# Substitutions in a minibinder against a YopT-type peptidase domain

The starting design was a 91-residue minibinder, modelled with one strand running along a strand of its target and the neighboring part of its sheet resting against a helix. The target was the peptidase C58 YopT-type domain-containing protein from Candidatus Hamiltonella defensa. Every structure and outcome here was predicted by computation, and none was measured.

Target sequence: MLEKNDLTKIDCNQVKNNETHDKFVSRSIDLITLNKHKGENIYILFSSSSSKYKSGHAAAIMIENQQNKVKIIFSDPSHKLFIFDYPEYFEKWFRFACSNHFWYKNCDLFRIESHIKLKK

Starting binder sequence: MRKLKMEMEFVNEDGEEVEVEVRVDENGNITSVKVKVGDEEVVVKKLTPEELKELLKKLLKNDAEVMVMAGDGVLAIETPKPFEARFKDEE

In silico complex, binder last:
């Protein structure tokens, strides 16, 4: 998905669930949404893992910032697509998912790898 | 805060295209759900999150796990089937 030549990696951050669930989720949201300040089109390789269950899940997050309107798109390899017209909607959905979704609720590590797509 | 509208699309077990529109007020209450299956359309008012969950299970026509949460201006839905969901201002 993010292997095309016009994408350039910016950074990679990891968040460990080693304090409270609320801090784990909040730090992850901050790291994801701060990408809106890095350019107009940011692509994130997002992954979650659980050492307890020896499992992991990957997704792509796209952040589009046009004329101060920020849209976040969460894309799952299982062909699920979530489109959030405001970062606030993504934040609330992400908190819910981290508490209830079987792919995320027992995770102890998130990896957030940001890339930028430069316009011609 | 904002009044939320969620639009969801998927294909059920019978191959029918299903569209679901959920409206949530600023207090987090589900105020209406509009469902379109093929050329049939139904509007249901004032569902609880549990009622919406049961409705979606019936629309998916399978026993897959469905998760619904409404409140804090969020609605989250998960199923093993492909779907698209868009979260926007109600207008």
């Amino acid at each position: 998905m993010l292997e095309k030549n016009d994408l350039t990696k910016i950074d990679c951050n990891q968040v460990k669930n080693n304090e409270t669930h609320d801090k784990f989720v909040s730090r992850s949201i901050d790291l994801i949404t701060l990408n809106k300040h890095k350019g107009e089109n940011i692509y994130i390789l997002f992954s979650s893992s659980s050492s307890k269950y020896k499992s992991g899940h990957a997704a792509a997050i796209m952040i589009e910032n046009q004329q101060n309107k920020v849209k976040i798109i969460f894309s799952d390899p299982s062909h699920k697509l979530f489109i959030f017209d405001y970062p606030e909607y993504f934040e609330k959905w992400f908190r819910f998912a981290c508490s209830n979704h079987f792919w995320y609720k027992n995770c102890d590590l998130f990896r957030i790898e940001s890339h930028i797509k430069l316009k011609k | 805060m904002r009044k939320l509208k969620m639009e969801m699309e998927f294909v059920n077990e019978d191959g029918e295209e299903v569209e679901v529109e959920v409206r949530v007020d600023e207090n987090g209450n589900i105020t209406s759900v509009k469902v379109k299956v093929g050329d049939e359309e139904v509007v249901v008012k004032k569902l609880t999150p549990e009622e919406l969950k049961e409705l979606l299970k019936k629309l998916l026509k399978n026993d897959a796990e469905v998760m619904v949460m409404a409140g804090d201006g969020v609605l989250a839905i998960e199923t093993p089937k492909p779907f698209e969901a868009r979260f926007k201002d109600e207008e």

Binder residues F83, A85 and F87 made backbone hydrogen bonds with target L81, I83 and D85. Beside this pairing, binder L4, M69, V74 and A76 covered the target helix at Y89, K92, W93 and F96. Salt bridges joined binder E78 to target K80 and binder R86 to target D85, while binder D89 hydrogen-bonded to target Y86 and Y89.

A script chose the substitutions, all in the binder. Each design was built on, and compared with, the best one so far, called the reference.

1. M69Q/F83D was predicted to weaken binding greatly. Binder M69 had rested on target F96, and binder F83 against target K80 and F82. The variant could not be placed with confidence, so its contacts were unknown. Polar side chains probably suited these largely nonpolar contacts poorly, and the starting design remained the reference.

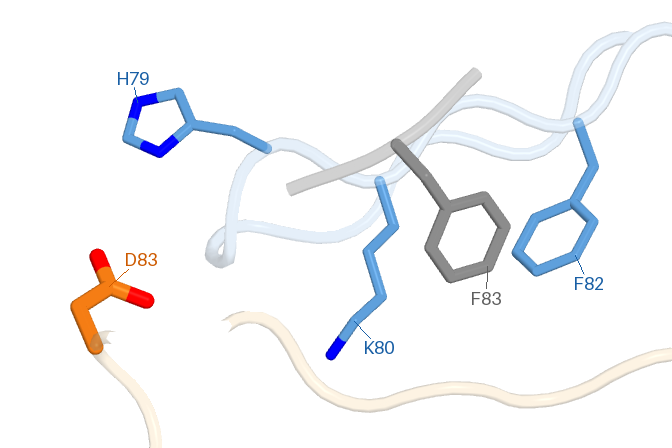
F83D laid onto the earlier design's pose, with the old side chain gray, the new one orange, and target H79, K80 and F82 blue. Throughout, dashed lines are the polar contacts of just the one model drawn; the text follows the consensus of the predictions, so the two can differ.

2. M69Q/D89L was computed to be unfavorable. Again no reliable pose emerged. Leucine could not supply the side-chain hydrogen bonds that binder D89 offered target Y86 and Y89, but that possible cost could not be separated from the loss of the methionine.

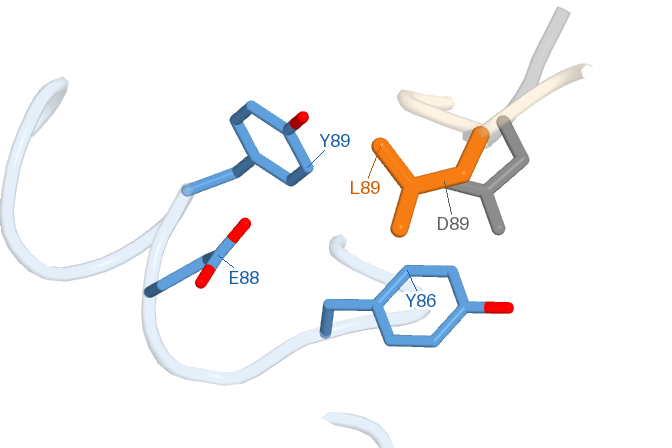
D89L with target Y86, E88 and Y89.

3. With A64G/E84K, the modelled interaction got much stronger. Binder position 64, in a loop, had no lasting target contact before or after. On the pairing strand, E84 had touched target L81 and I83, whereas the lysine touched only L81. These contacts did not explain the gain, and neither substitution was tested alone. Both were carried into the new reference.

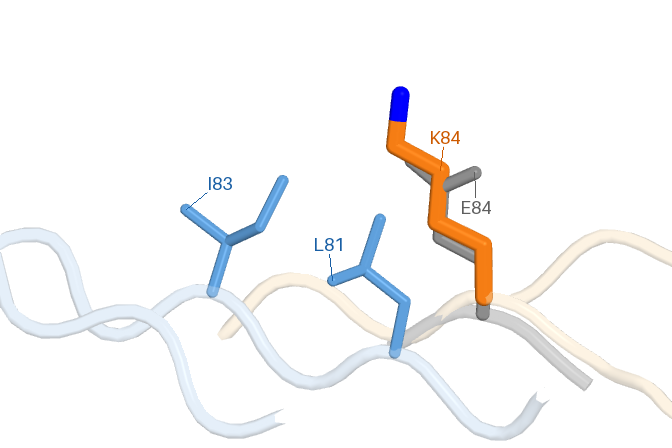
E84K with target L81 and I83.

4. E78Y/R86Y was expected to hurt. The tyrosines, both on strands, kept the old neighbors: target K80 and H101 for binder position 78, and target I83 for position 86. However, the salt bridges to target K80 and D85 disappeared, as did the hydrogen bond to H101. Aromatic bulk seemed a poor replacement for complementary charge, and the reference stood.

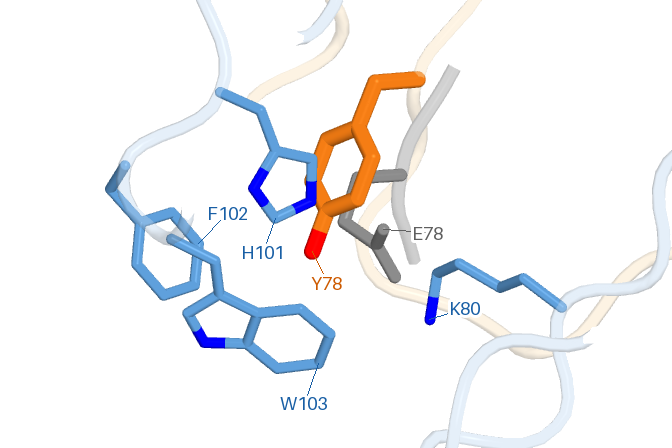
E78Y with target K80, H101, F102 and W103.

5. L4V/M69Q was predicted to be damaging. Valine on the binder's first strand still reached target Y89, but glutamine at 69 left target F96 and only grazed N100. Every design containing M69Q had fared poorly, which suggested that the phenyl ring preferred a nonpolar partner, although another substitution had always come along.

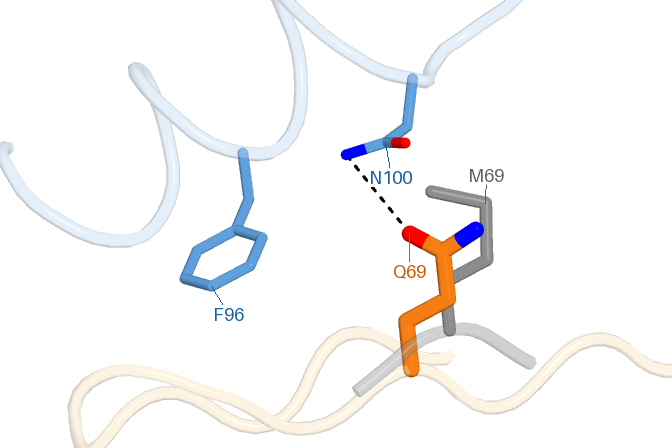
M69Q with target F96 and N100.

6. L4M/N62S was predicted to strengthen binding. Methionine lay against target Y89 as leucine had, and binder loop position 62 made no consistent contact in either form. A longer, more flexible side chain may have fitted the tyrosine better, but the contacts showed no clear cause. This design became the reference.

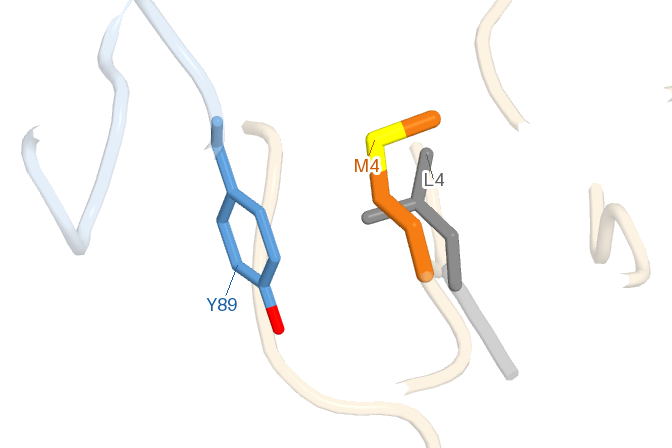
L4M with target Y89.

7. The modelled interaction got weaker with A70I/R86Q. Binder A70, on a strand, had brushed target F96, and isoleucine made no stable contact. Glutamine at 86 stayed against target I83 but held D85 through a hydrogen bond in place of the salt bridge. Losing the charge may have mattered, though contacts elsewhere with target F82, F96 and F102 also dropped away.

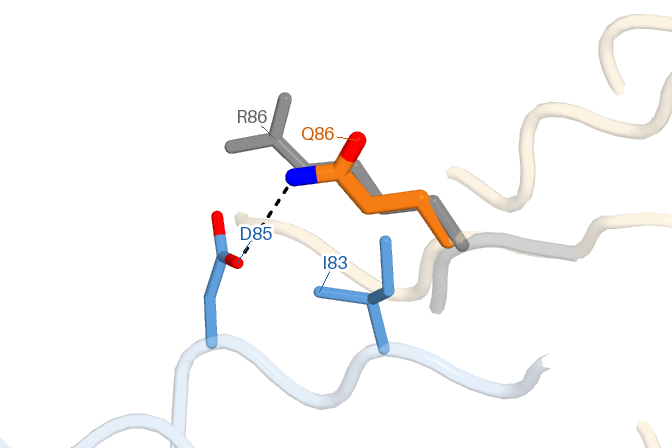
R86Q with target I83 and D85.

8. F83W/D89E was computed to be unfavorable. Tryptophan preserved the phenylalanine's contacts and added a backbone hydrogen bond with target H79, while binder T79 lost its bond to target K80. At the strand's other end, glutamate kept the hydrogen bond to target Y86 but lost the packing there and the bond to Y89. New backbone hydrogen bonds from binder K3 and D72 apparently did not compensate.

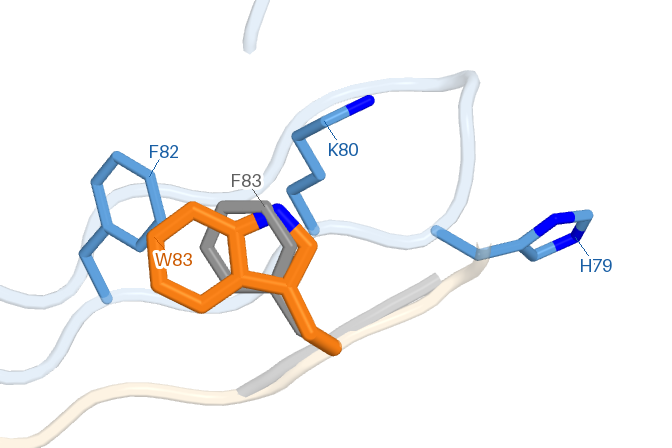
F83W with target H79, K80 and F82.

9. M67L/V74F was predicted to be advantageous. In the reference, binder V74 had touched target K92 and F96. From the same strand position, phenylalanine lay against Y89, K92 and W93, and nearby binder D72 gained a backbone hydrogen bond to target K92. Leucine at 67 gave up the methionine's contact with target F102 and only skimmed F96 and N100. A ring among the helix's aromatic residues was a plausible source of the gain, though it was not isolated. Both substitutions entered the reference.

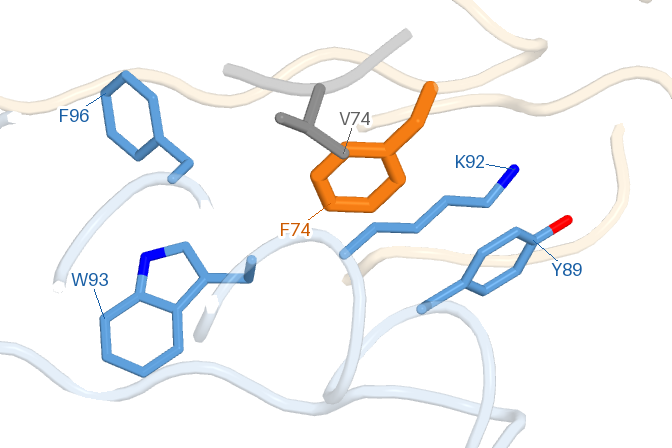
V74F with target Y89, K92, W93 and F96.

10. D72P/K81I was predicted to weaken binding. Both positions lay in binder loops. Proline gave up the salt bridge and backbone hydrogen bond to target K92, while position 81 remained at the fringe of target K80. Binder F74 also lost touch with target Y89, so the cost could have come from either substitution or from a shift along the helix.

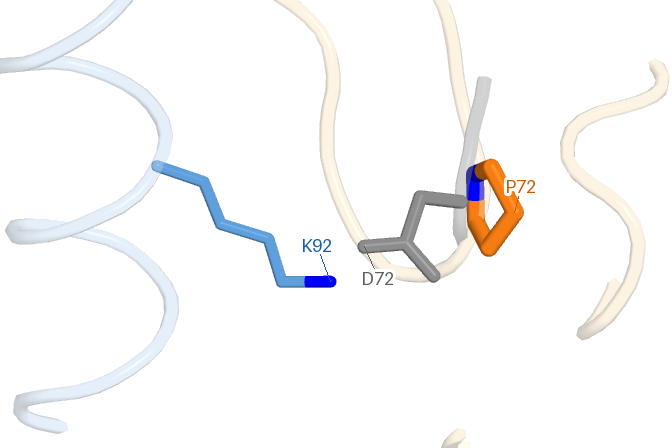
D72P with target K92.

11. E78M/F83G was expected to hurt. Methionine reached target W93 and H101 but had no charge to pair with K80. Glycine kept the backbone bond to target L81 while giving up the ring's contacts with K80 and F82. Other contacts rearranged in both directions. The result suggested that these side chains contributed something beyond strand pairing.

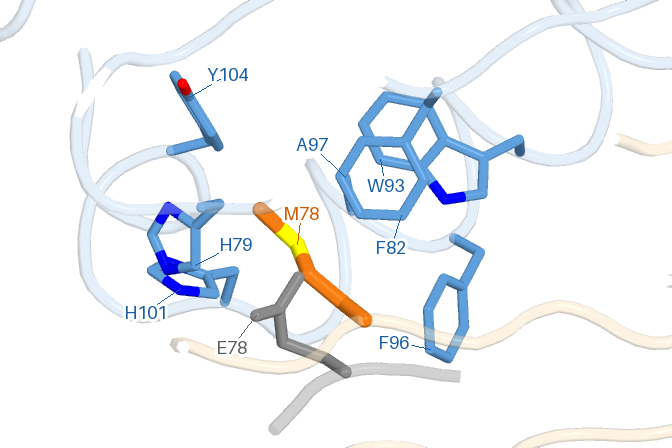
E78M with target H79, F82, W93, F96, A97, H101 and Y104.

12. With E78S/A85L, the modelled interaction got weaker. The short serine scarcely reached target K80 and H101, and the salt bridge was gone. Leucine at 85 retained the alanine's backbone bonds and its contact with target F82, but binder F87 no longer met that ring. Lost charge pairing and crowding near F82 were both possible causes.

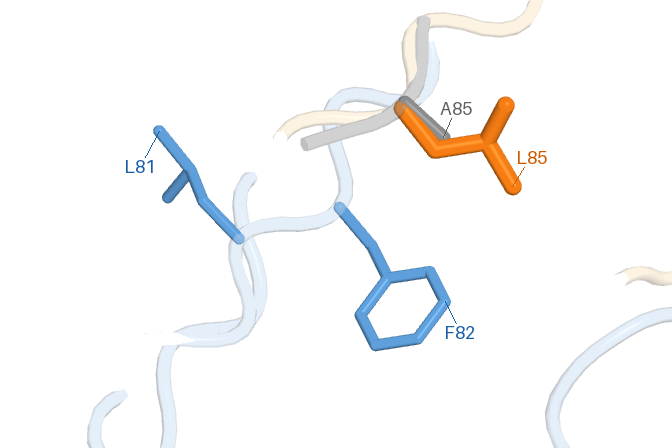
A85L with target L81 and F82.

13. F74L/A76P was predicted to be severely damaging. Leucine made only glancing contact with target Y89, K92 and W93, where phenylalanine had sat closely. Proline touched target W93 and F96, but it lacks a backbone amide hydrogen and generally fits strands poorly. A distorted binder sheet may therefore have compounded the loss of the ring.

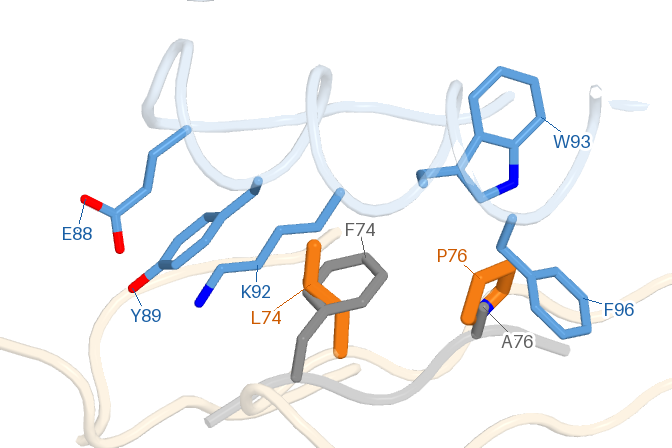
F74L/A76P with target E88, Y89, K92, W93 and F96.

14. V22I/D72P was predicted to be tolerated, with binding about unchanged, and the reference was kept. Binder strand position 22 had no persistent target contact either way. Proline again surrendered the bonds to target K92, so these appeared dispensable. That pointed toward K81I, or its combination with proline, in design 10, unless V22I had offset a loss here.

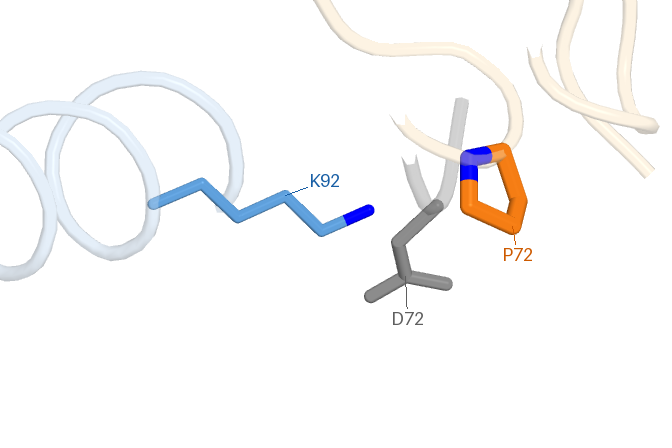
D72P with target K92.

15. P82Q/R86Y was computed to be unfavorable. Glutamine in the binder loop stayed against target H79, and tyrosine stayed against target I83 without the salt bridge to D85. As in designs 4 and 7, a neutral residue at 86 accompanied a poorer prediction, although removing the proline might also have loosened the loop.

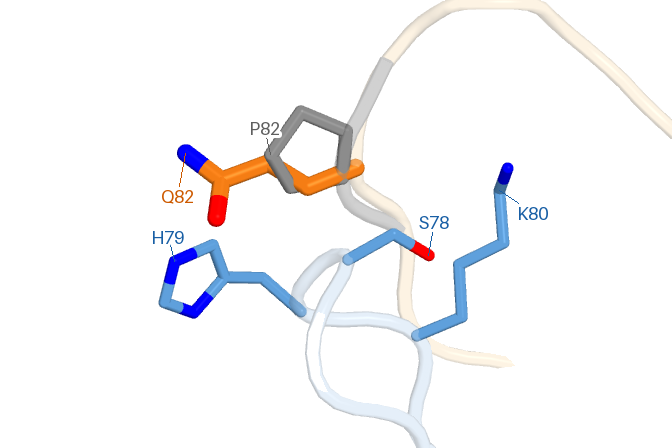
P82Q with target S78, H79 and K80.

16. R2I/D89M was predicted to weaken binding. Binder R2, near the amino terminus, had leaned on target Y86, whereas isoleucine only brushed Y89. Methionine still touched target Y86 but hydrogen-bonded to neither tyrosine. Nonpolar contact alone seemed insufficient at this end of the interface.

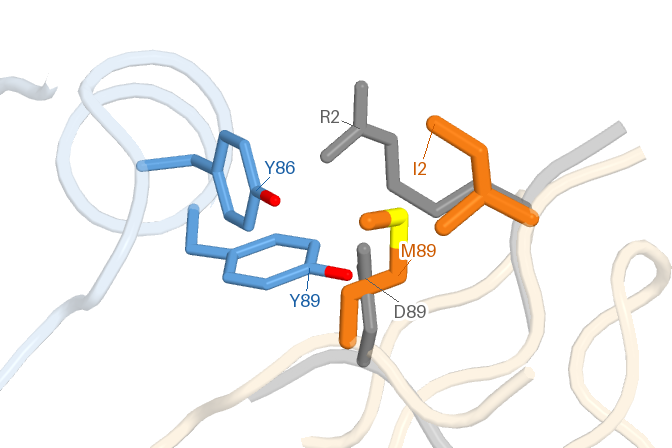
R2I/D89M with target Y86 and Y89.

The best design overall was design 9, which carried L4M/N62S/A64G/M67L/V74F/E84K. It was predicted to bind much more strongly than the starting design, and its interface was modelled with confidence.

Final binder sequence: MRKMKMEMEFVNEDGEEVEVEVRVDENGNITSVKVKVGDEEVVVKKLTPEELKELLKKLLKSDGEVLVMAGDGFLAIETPKPFKARFKDEE

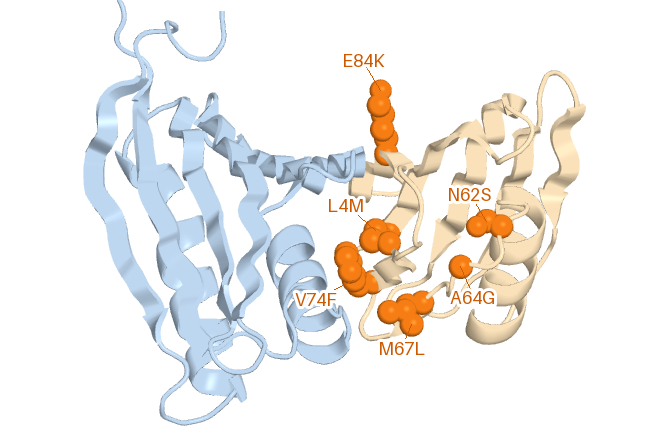
The final complex, with the target pale blue, the binder pale orange, and side chains that differ from the start as orange spheres.

Because substitutions came in pairs, the preferences of single positions remained inferences. The predictions favored a binder strand paired through F83, A85 and F87 with target L81, I83 and D85, with phenylalanine at binder 83 and a small residue at 85. Against the aromatic target helix, they favored nonpolar binder side chains: methionine at 4 and 69, phenylalanine at 74 and alanine at 76. Around that core, they favored binder E78 opposite target K80, binder R86 opposite target D85, and the short carboxylate of binder D89 beside target Y86 and Y89. They disfavored designs that neutralized those charges, put glutamine at 69, replaced the ring at 83 with a charged, tiny or larger residue, or combined a smaller side chain at 74 with proline at 76.